A phenylalanine on a helix near the target's C terminus stood out in this site, where it lay among leucine, histidine and lysine side chains. The target was a response regulator from Flavobacteriaceae, possibly a single domain of it, and the binder was a nanobody. All structures here were modeled, so every effect on binding is a prediction, not a measurement.

Target sequence: MELQKLHLMLADDDSDDCEFFQEAVDEISEKCNLTIVNNGVELMKFLESETANLPHIIFLDLNMPRKSGMECMAEIKASARLDHIPIIVYSTSLDQAVVNELYQLGALHYIQKPAEFTSIKKVIEKALILFKDAKLPSRSKEHFIIQP

Starting nanobody: EVQLVESGGGVVQPGRSLRLSCAASGFTISDVRMHWVRQAPGKGLEWIGNIGQGGSTEYNPSLKSLVTISRDDSTNTLYLQMNSLRAEDTAIYYCARGPGPFFLDGELGFGGASWGKGTLVTVSS

Predicted complex (target, then binder):
């Protein structure tokens, strides 16, 4: 029963972004579990822990200290134990070359961080709707970028 | 590359038993949580159960007495044993790799899983 709650993970070093993300998730559903880590080293330590309940989905900031989001993405996708975990990139940038690279690396979606809280809530809602539908293709170029 | 191939489906008489197989490649089946899911004609997906890394199983309460999930780590194969089959068990049966189904506001979601192509079971006299 408890293992059936949606478990979201956010890796982001900006405390304001983490707080807004937490607030948005709380408004969308009281039944989600959100785990927040603040750098790539903490993210990988959590995922490789023997006792960790792995998340259903990871929202991953690219610009983090110690280990970047891009480095974490590569390590996760190279791990036979972890490569099934969907990753949504959650970044301030919308550089097309970076977006294309992340799609090729296997990211599920790309979100440019919105400036407004209502837009943050909306992009998270859209991501969860797409993620929940078991009949959608696991990845598609048409739905890669999520906007408010 | 991850592949999941289900087999063992077919036409079976009511009251009989059937064992489905899911051959996995591209990953070690004992490293992840594996699920069985089915879809009856015209219906949504129904979760059957899972088996975890340590071999512990969980089942949909409505099916618990009728099914058993197991795996063979030496052949990297997942199994679903079904007993006392009924016409309502007619469905396409899928195996899936991933964190599995979740509830969100009382609705069941299955996103993020890697899926096999499915195997059709028809229970018919």
């Amino acid at each position: 029963m408890e293992l059936q709650k949606l478990h979201l993970m956010l890796a982001d070093d900006d405390s304001d972004d983490c707080e807004f993300f937490q607030e948005a998730v709380d408004e969308i559903s009281e039944k989600c579990n959100l785990t927040i880590v603040n750098n790539g080293v903490e993210l990988m330590k959590f995922l490789e822990s023997e006792t960790a309940n792995l998340p259903h989905i990871i929202f991953l900031d690219l610009n983090m200290p110690r280990k970047s989001g891009m480095e974490c993405m590569a390590e996760i996708k190279a791990s036979a134990r972890l490569d099934h975990i969907p990753i949504i990139v959650y970044s301030t940038s919308l550089d097309q070359a970076v977006v294309n690279e992340l799609y090729q690396l296997g990211a599920l979606h790309y979100i440019q961080k919105p400036a407004e809280f209502t837009s943050i809530k909306k992009v998270i809602e859209k991501a969860l709707i797409l993620f929940k539908d078991a009949k959608l293709p696991s990845r598609s170029k048409e739905h890669f970028i999520i906007q408010p | 590359e991850v592949q999941l191939v289900e087999s063992g489906g077919g036409v079976v008489q009511p009251g009989r038993s059937l064992r489905l197989s899911c051959a996995a490649s591209g990953f070690t089946i004992s490293d992840v949580r594996m699920h069985w899911v089915r879809q009856a004609p015209g219906k949504g997906l129904e979760w059957i159960g899972n088996i975890g890394q340590g071999g512990s199983t969980e089942y949909n309460p409505s099916l618990k007495s009728l099914v058993t999930i197991s795996r063979d780590d030496s052949t990297n194969t997942l199994y679903l044993q079904m007993n006392s089959l009924r016409a309502e068990d007619t469905a396409i049966y899928y195996c899936a790799r991933g964190p599995g189904p979740f509830f969100l506001d009382g609705e069941l979601g299955f996103g993020g899983a890697s899926w096999g192509k499915g195997t059709l079971v028809t229970v018919s006299s």

Numbering ran sequentially along each chain, with no antibody scheme. That phenylalanine, target Phe131, met the nanobody's CDR3 loop, where all the swaps fell. Each mutant was compared with the working design, the best sequence up to that point.

## Mutant 1: position 103

The swap p.Phe103Tyr added a hydroxyl to a residue whose backbone hydrogen-bonded to that of target Gln4. Its predicted classification was affinity-neutral, and it was not kept. Tyr103 rested against target Leu3, while binder Phe110 lost its backbone hydrogen bond to target Lys132. The hydroxyl apparently offered little.

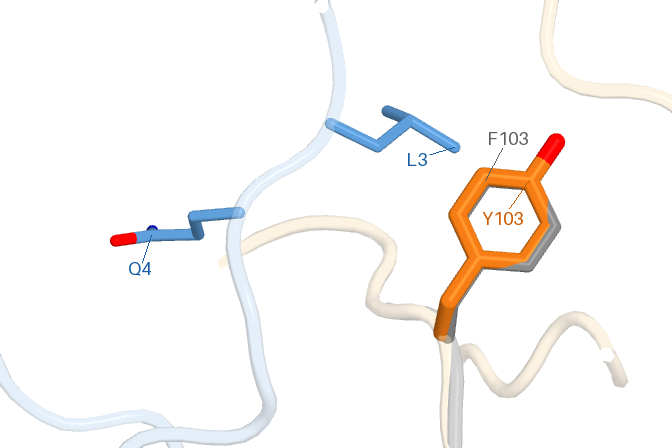
The p.Phe103Tyr swap, with the old side chain gray, the new one orange, and target Leu3 and Gln4 blue. Here and below, any dashes link polar atoms that lie close in one sampled model; some don't hold up in repeat predictions, and the text doesn't count them.

## Mutant 2: position 105

In p.Asp105Gly, a side chain that hydrogen-bonded to target Ser29 was removed. Predicted binding stayed put, as did the working design. Glycine made no steady contact with the target, suggesting that the bond had been dispensable.

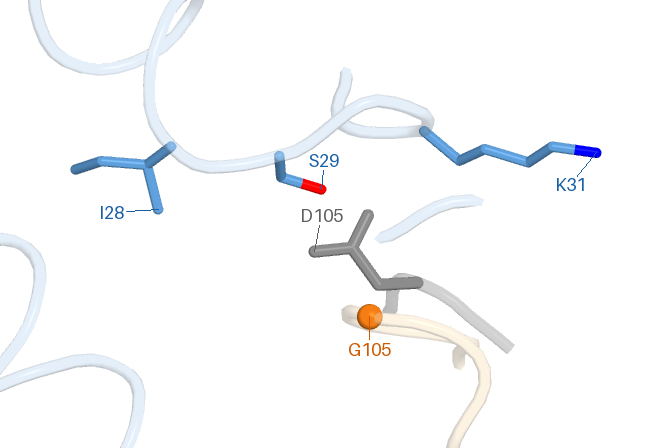
The p.Asp105Gly swap beside target Ile28, Ser29 and Lys31.

## Mutant 3: position 111

Binder Gly111 only grazed target Phe131 and Lys132. Following p.Gly111Ser, the nanobody was expected to bind about as tightly as the working design, which was retained. Serine lay against Phe131, but contacts elsewhere were both gained and lost, perhaps cancelling out.

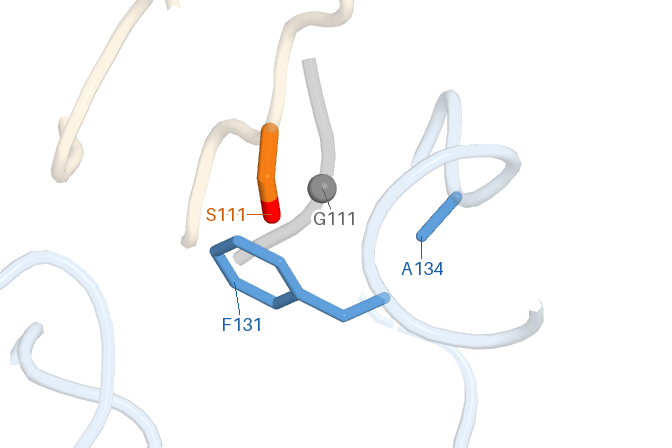
The p.Gly111Ser swap with target Phe131 and Ala134.

## Mutant 4: positions 103 and 105

The pair p.Phe103Ile + p.Asp105Thr replaced the residues hydrogen-bonded to target Gln4 and Ser29. It was computed to be binding-neutral and was set aside. Ile103 contacted target Leu3, and Thr105 brushed target Lys132. An aromatic ring seemed unnecessary at position 103.

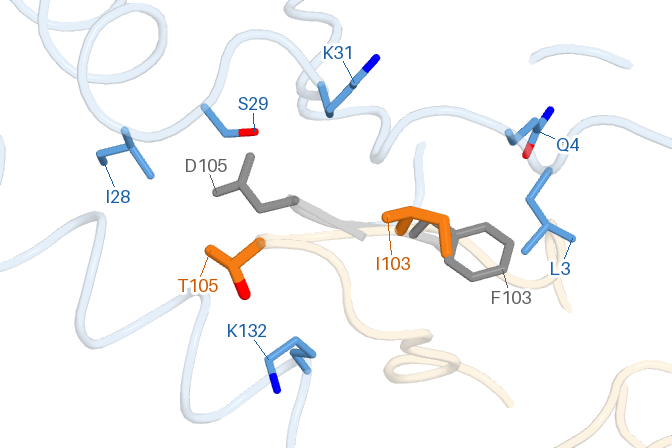
The p.Phe103Ile + p.Asp105Thr swaps near target Leu3, Gln4, Ser29 and Lys132.

## Mutant 5: position 104

The swap p.Leu104Ser shortened a side chain that sat against target Leu6. Had it been adopted, the target would have been held more weakly, according to the prediction, so leucine stayed. The mutant could not be placed reliably on the target. A small polar group was probably a poor substitute in a leucine-to-leucine hydrophobic contact.

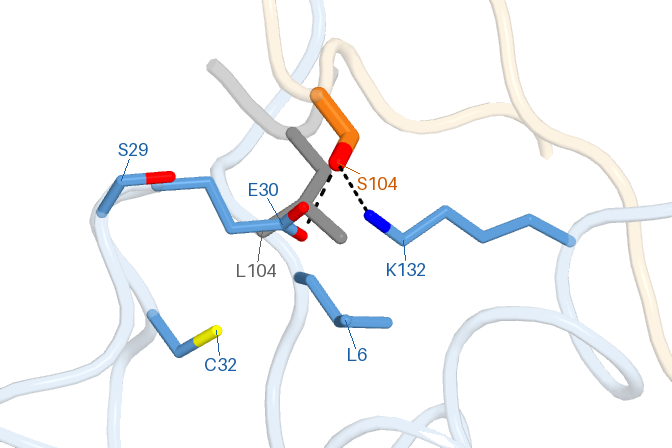
The p.Leu104Ser swap among target Leu6, Ser29, Cys32 and Lys132.

## Mutant 6: positions 103 and 105

With p.Phe103Tyr + p.Asp105Glu, the partners of target Gln4 and Ser29 changed again. The computed classification was affinity-neutral, and neither swap was carried forward. Tyr103 reached target Leu3, whereas Glu105 found no lasting partner. Both positions appeared tolerant.

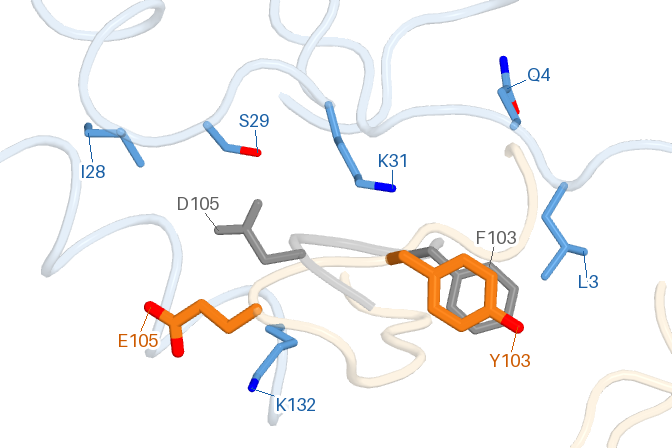
The p.Phe103Tyr + p.Asp105Glu swaps near target Leu3, Gln4, Ser29 and Lys132.

## Mutant 7: position 98

In p.Gly98Lys, a long, positively charged side chain replaced a glycine that lightly touched target His84. Predicted binding went down sharply, and the swap was dropped. No trustworthy model of the complex emerged. Lysine may have lacked room, or the loop may have needed a backbone shape that glycine permits.

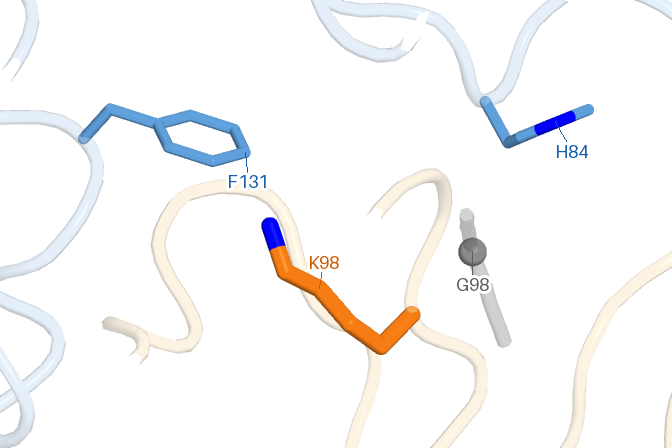
The p.Gly98Lys swap with target His84 and Phe131.

## Mutant 8: position 111

The swap p.Gly111Glu put a carboxylate where glycine had skimmed target Phe131 and Lys132. Following it, the nanobody was predicted to bind far less tightly, so the working design stood. The binding geometry was uncertain. Since serine had been tolerated, a plausible cause was the cost of stripping water from a charge beside a hydrophobic surface.

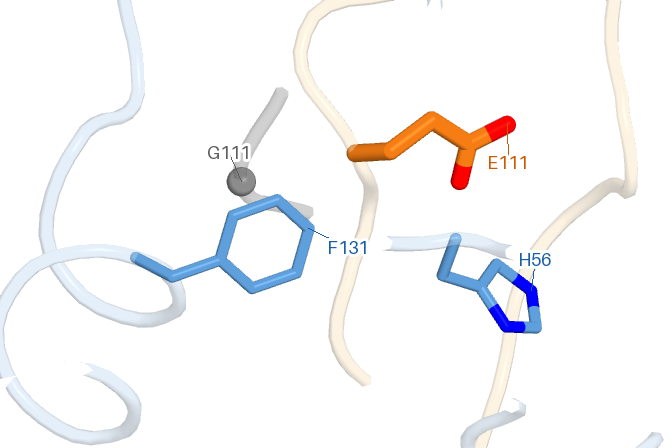
The p.Gly111Glu swap with target His56 and Phe131.

## Mutant 9: positions 100 and 102

Binder Gly100 made slight contact with target His56, while binder Phe102 nestled among target Leu6, His56, Phe131 and Lys132. The pair p.Gly100Tyr + p.Phe102Val was a predicted loss for binding and was discarded. Its placement was too uncertain to give contacts. Losing the ring, crowding the loop at position 100, or both could have been responsible.

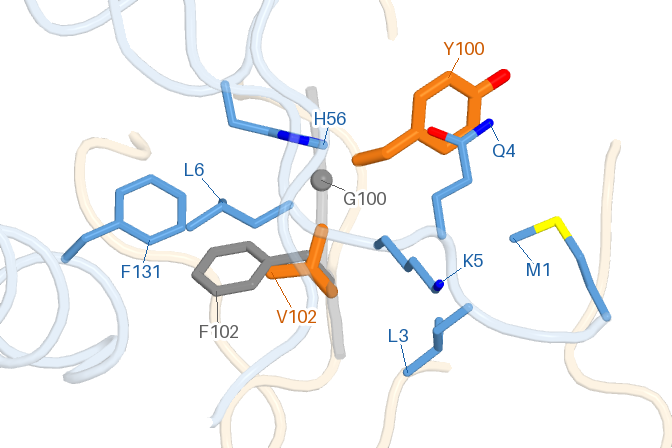
The p.Gly100Tyr + p.Phe102Val swaps near target Leu3, Leu6, His56 and Phe131.

## Mutant 10: position 111

In p.Gly111Tyr, a large aromatic residue replaced the glycine at the edge of target Phe131 and Lys132. With this swap, the target was expected to be held more tightly, and the mutant became the working design.

Tyr111 packed against target Pro86, Leu108 and Phe131. Elsewhere, binder Leu45 reached target Lys135 and binder Ala113 reached target His84, while contacts with Lys132 were lost. Those shifts had also accompanied the neutral serine, so the ring was the likelier source of the gain. It apparently covered a hydrophobic patch that serine was too small to span and that ill suited glutamate's charge.

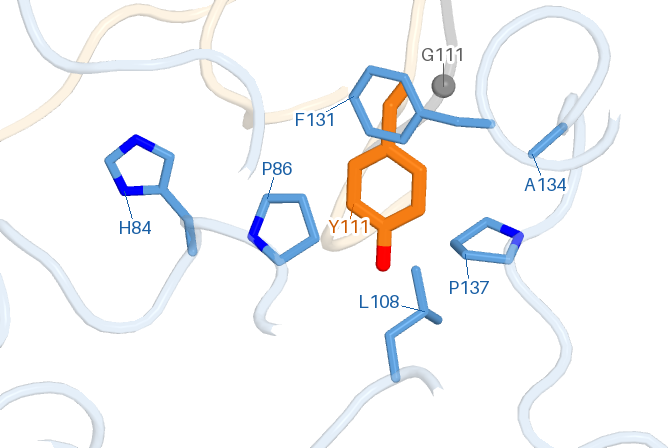
The p.Gly111Tyr swap among target His84, Pro86, Leu108 and Phe131.

## Mutant 11: positions 101 and 111

The pair p.Pro101Leu + p.Tyr111Ile changed a proline that brushed target Gln4 and His56, and the tyrosine lying on target Pro86, Leu108 and Phe131. Its predicted classification was strongly affinity-reducing, and it was rejected. No dependable arrangement was found. Proline may have braced the loop, or isoleucine may have fitted the patch poorly; the effects could not be separated.

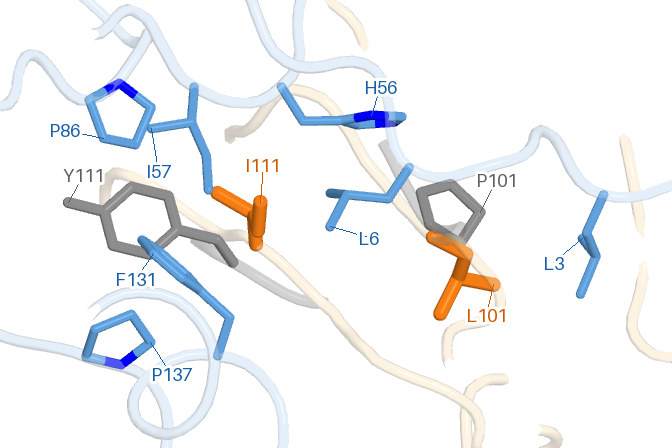
The p.Pro101Leu + p.Tyr111Ile swaps near target Leu3, His56, Pro86 and Phe131.

## Mutant 12: positions 102 and 103

The swaps p.Phe102Tyr + p.Phe103Asp altered adjacent rings. In the working design, Phe102 contacted target Leu6, His56 and Phe131, while Phe103 touched target Leu3 and paired with the backbone of target Gln4. Predicted binding went up, and both swaps joined Tyr111 in the working design.

Tyr102 kept the ring's contacts and added a hydrogen bond to the Phe131 backbone. Asp103 still touched Leu3, and its backbone now bonded to Leu6 as well as Gln4. Binder Leu108 also met Leu3, and framework Trp47 moved from Leu3 to target Met1. The added hydrogen bonding plausibly anchored the loop, although neither swap could be credited alone.

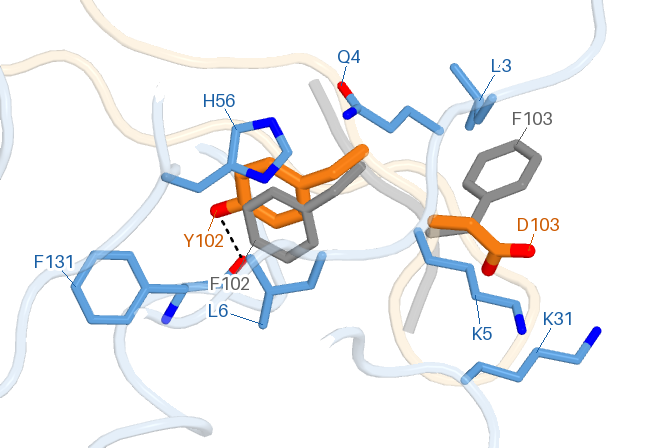
The p.Phe102Tyr + p.Phe103Asp swaps among target Leu3, Gln4, Leu6, His56 and Phe131.

## Mutant 13: position 97

Binder Arg97 formed a salt bridge with target Asp83 and leaned on target His84. Following p.Arg97Gly, the nanobody was expected to bind less tightly, so arginine remained. Glycine scarcely reached His84, and binder Asp105 lost a salt bridge it had by then formed with target Lys132. Removing arginine probably cost a charge pair and let the loop shift.

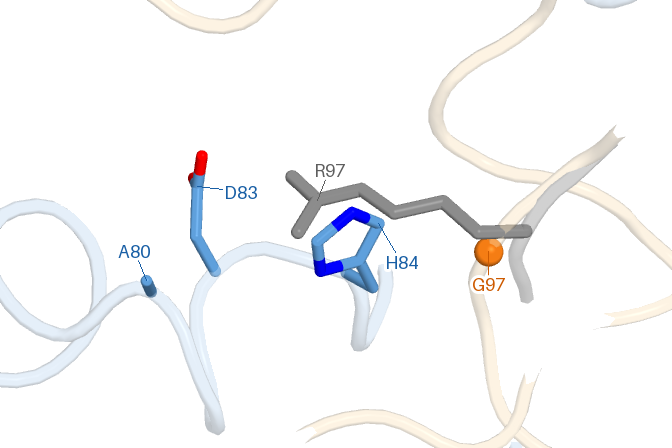
The p.Arg97Gly swap beside target Ala80, Asp83 and His84.

## Mutant 14: position 108

The binder's Leu108 lay against target Leu3. The swap p.Leu108Glu was a computed loss for binding and was not kept. Glu108 still touched Leu3, but a carboxylate was presumably a poorer match for that nonpolar side chain. Binder Val32 and Arg97 also lost contact with target His84.

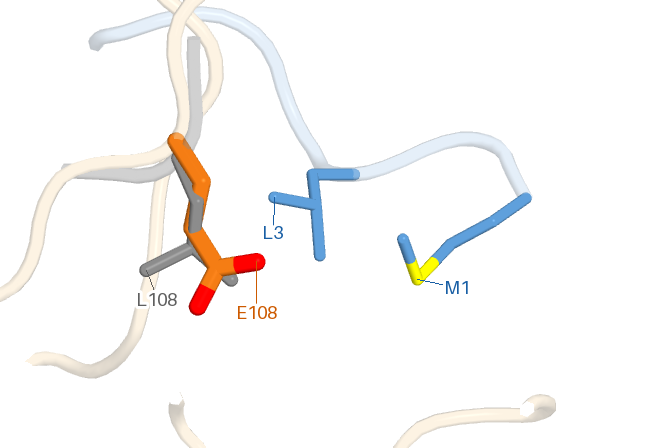
The p.Leu108Glu swap with target Met1 and Leu3.

## Mutant 15: position 110

The swap p.Phe110Tyr added a hydroxyl to a ring resting on target Ala134. Had it been adopted, the predicted hold on the target would have been far weaker, so phenylalanine stayed. Tyr110 still met Ala134, and binder Trp115 lost contact with target Lys135. These modest changes did not explain so large a drop.

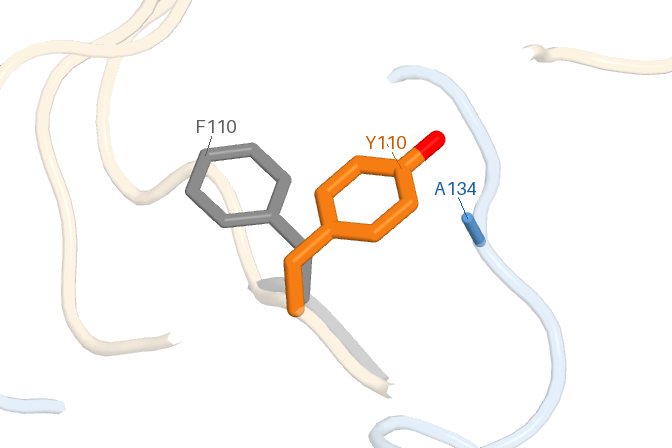
The p.Phe110Tyr swap beside target Ala134.

## The resulting design

Mutant 12 ranked highest, carrying p.Phe102Tyr + p.Phe103Asp + p.Gly111Tyr. It was predicted to bind far better than the start, with an interface modeled at moderate confidence.

Final nanobody: EVQLVESGGGVVQPGRSLRLSCAASGFTISDVRMHWVRQAPGKGLEWIGNIGQGGSTEYNPSLKSLVTISRDDSTNTLYLQMNSLRAEDTAIYYCARGPGPYDLDGELGFYGASWGKGTLVTVSS

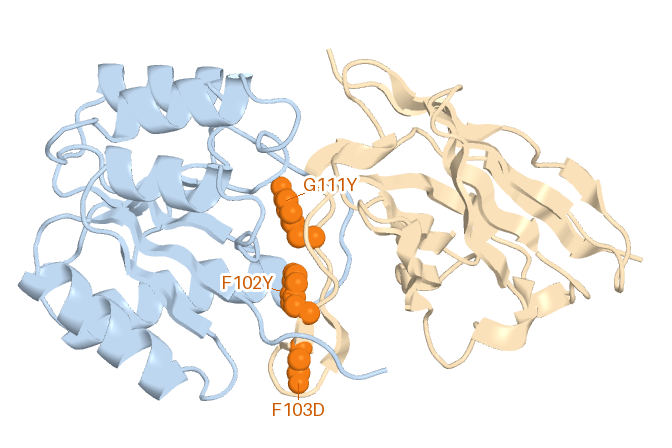
The whole final complex, with the target pale blue, the binder pale orange, and side chains that differ from the start as orange spheres.

## What the target wanted

The predictions favored aromatic rings around target Phe131: binder Tyr111 reaching target Pro86 and Leu108, and binder Tyr102 against target Leu6 and His56. Tyr102 was favored together with Asp103, at a tolerant position whose hydrogen bonds came from the backbone. They also favored binder leucines at 104 and 108, facing target Leu6 and Leu3, arginine at 97 opposite target Asp83, and phenylalanine at 110. Position 105 accepted several side chains in the starting background.

The changes they disfavored in the binder were glutamate at 108 or 111, serine at 104, glycine at 97, lysine in place of Gly98, and tyrosine at 110. Gly100 and Pro101 seemed safest left alone, though each was changed only alongside another swap.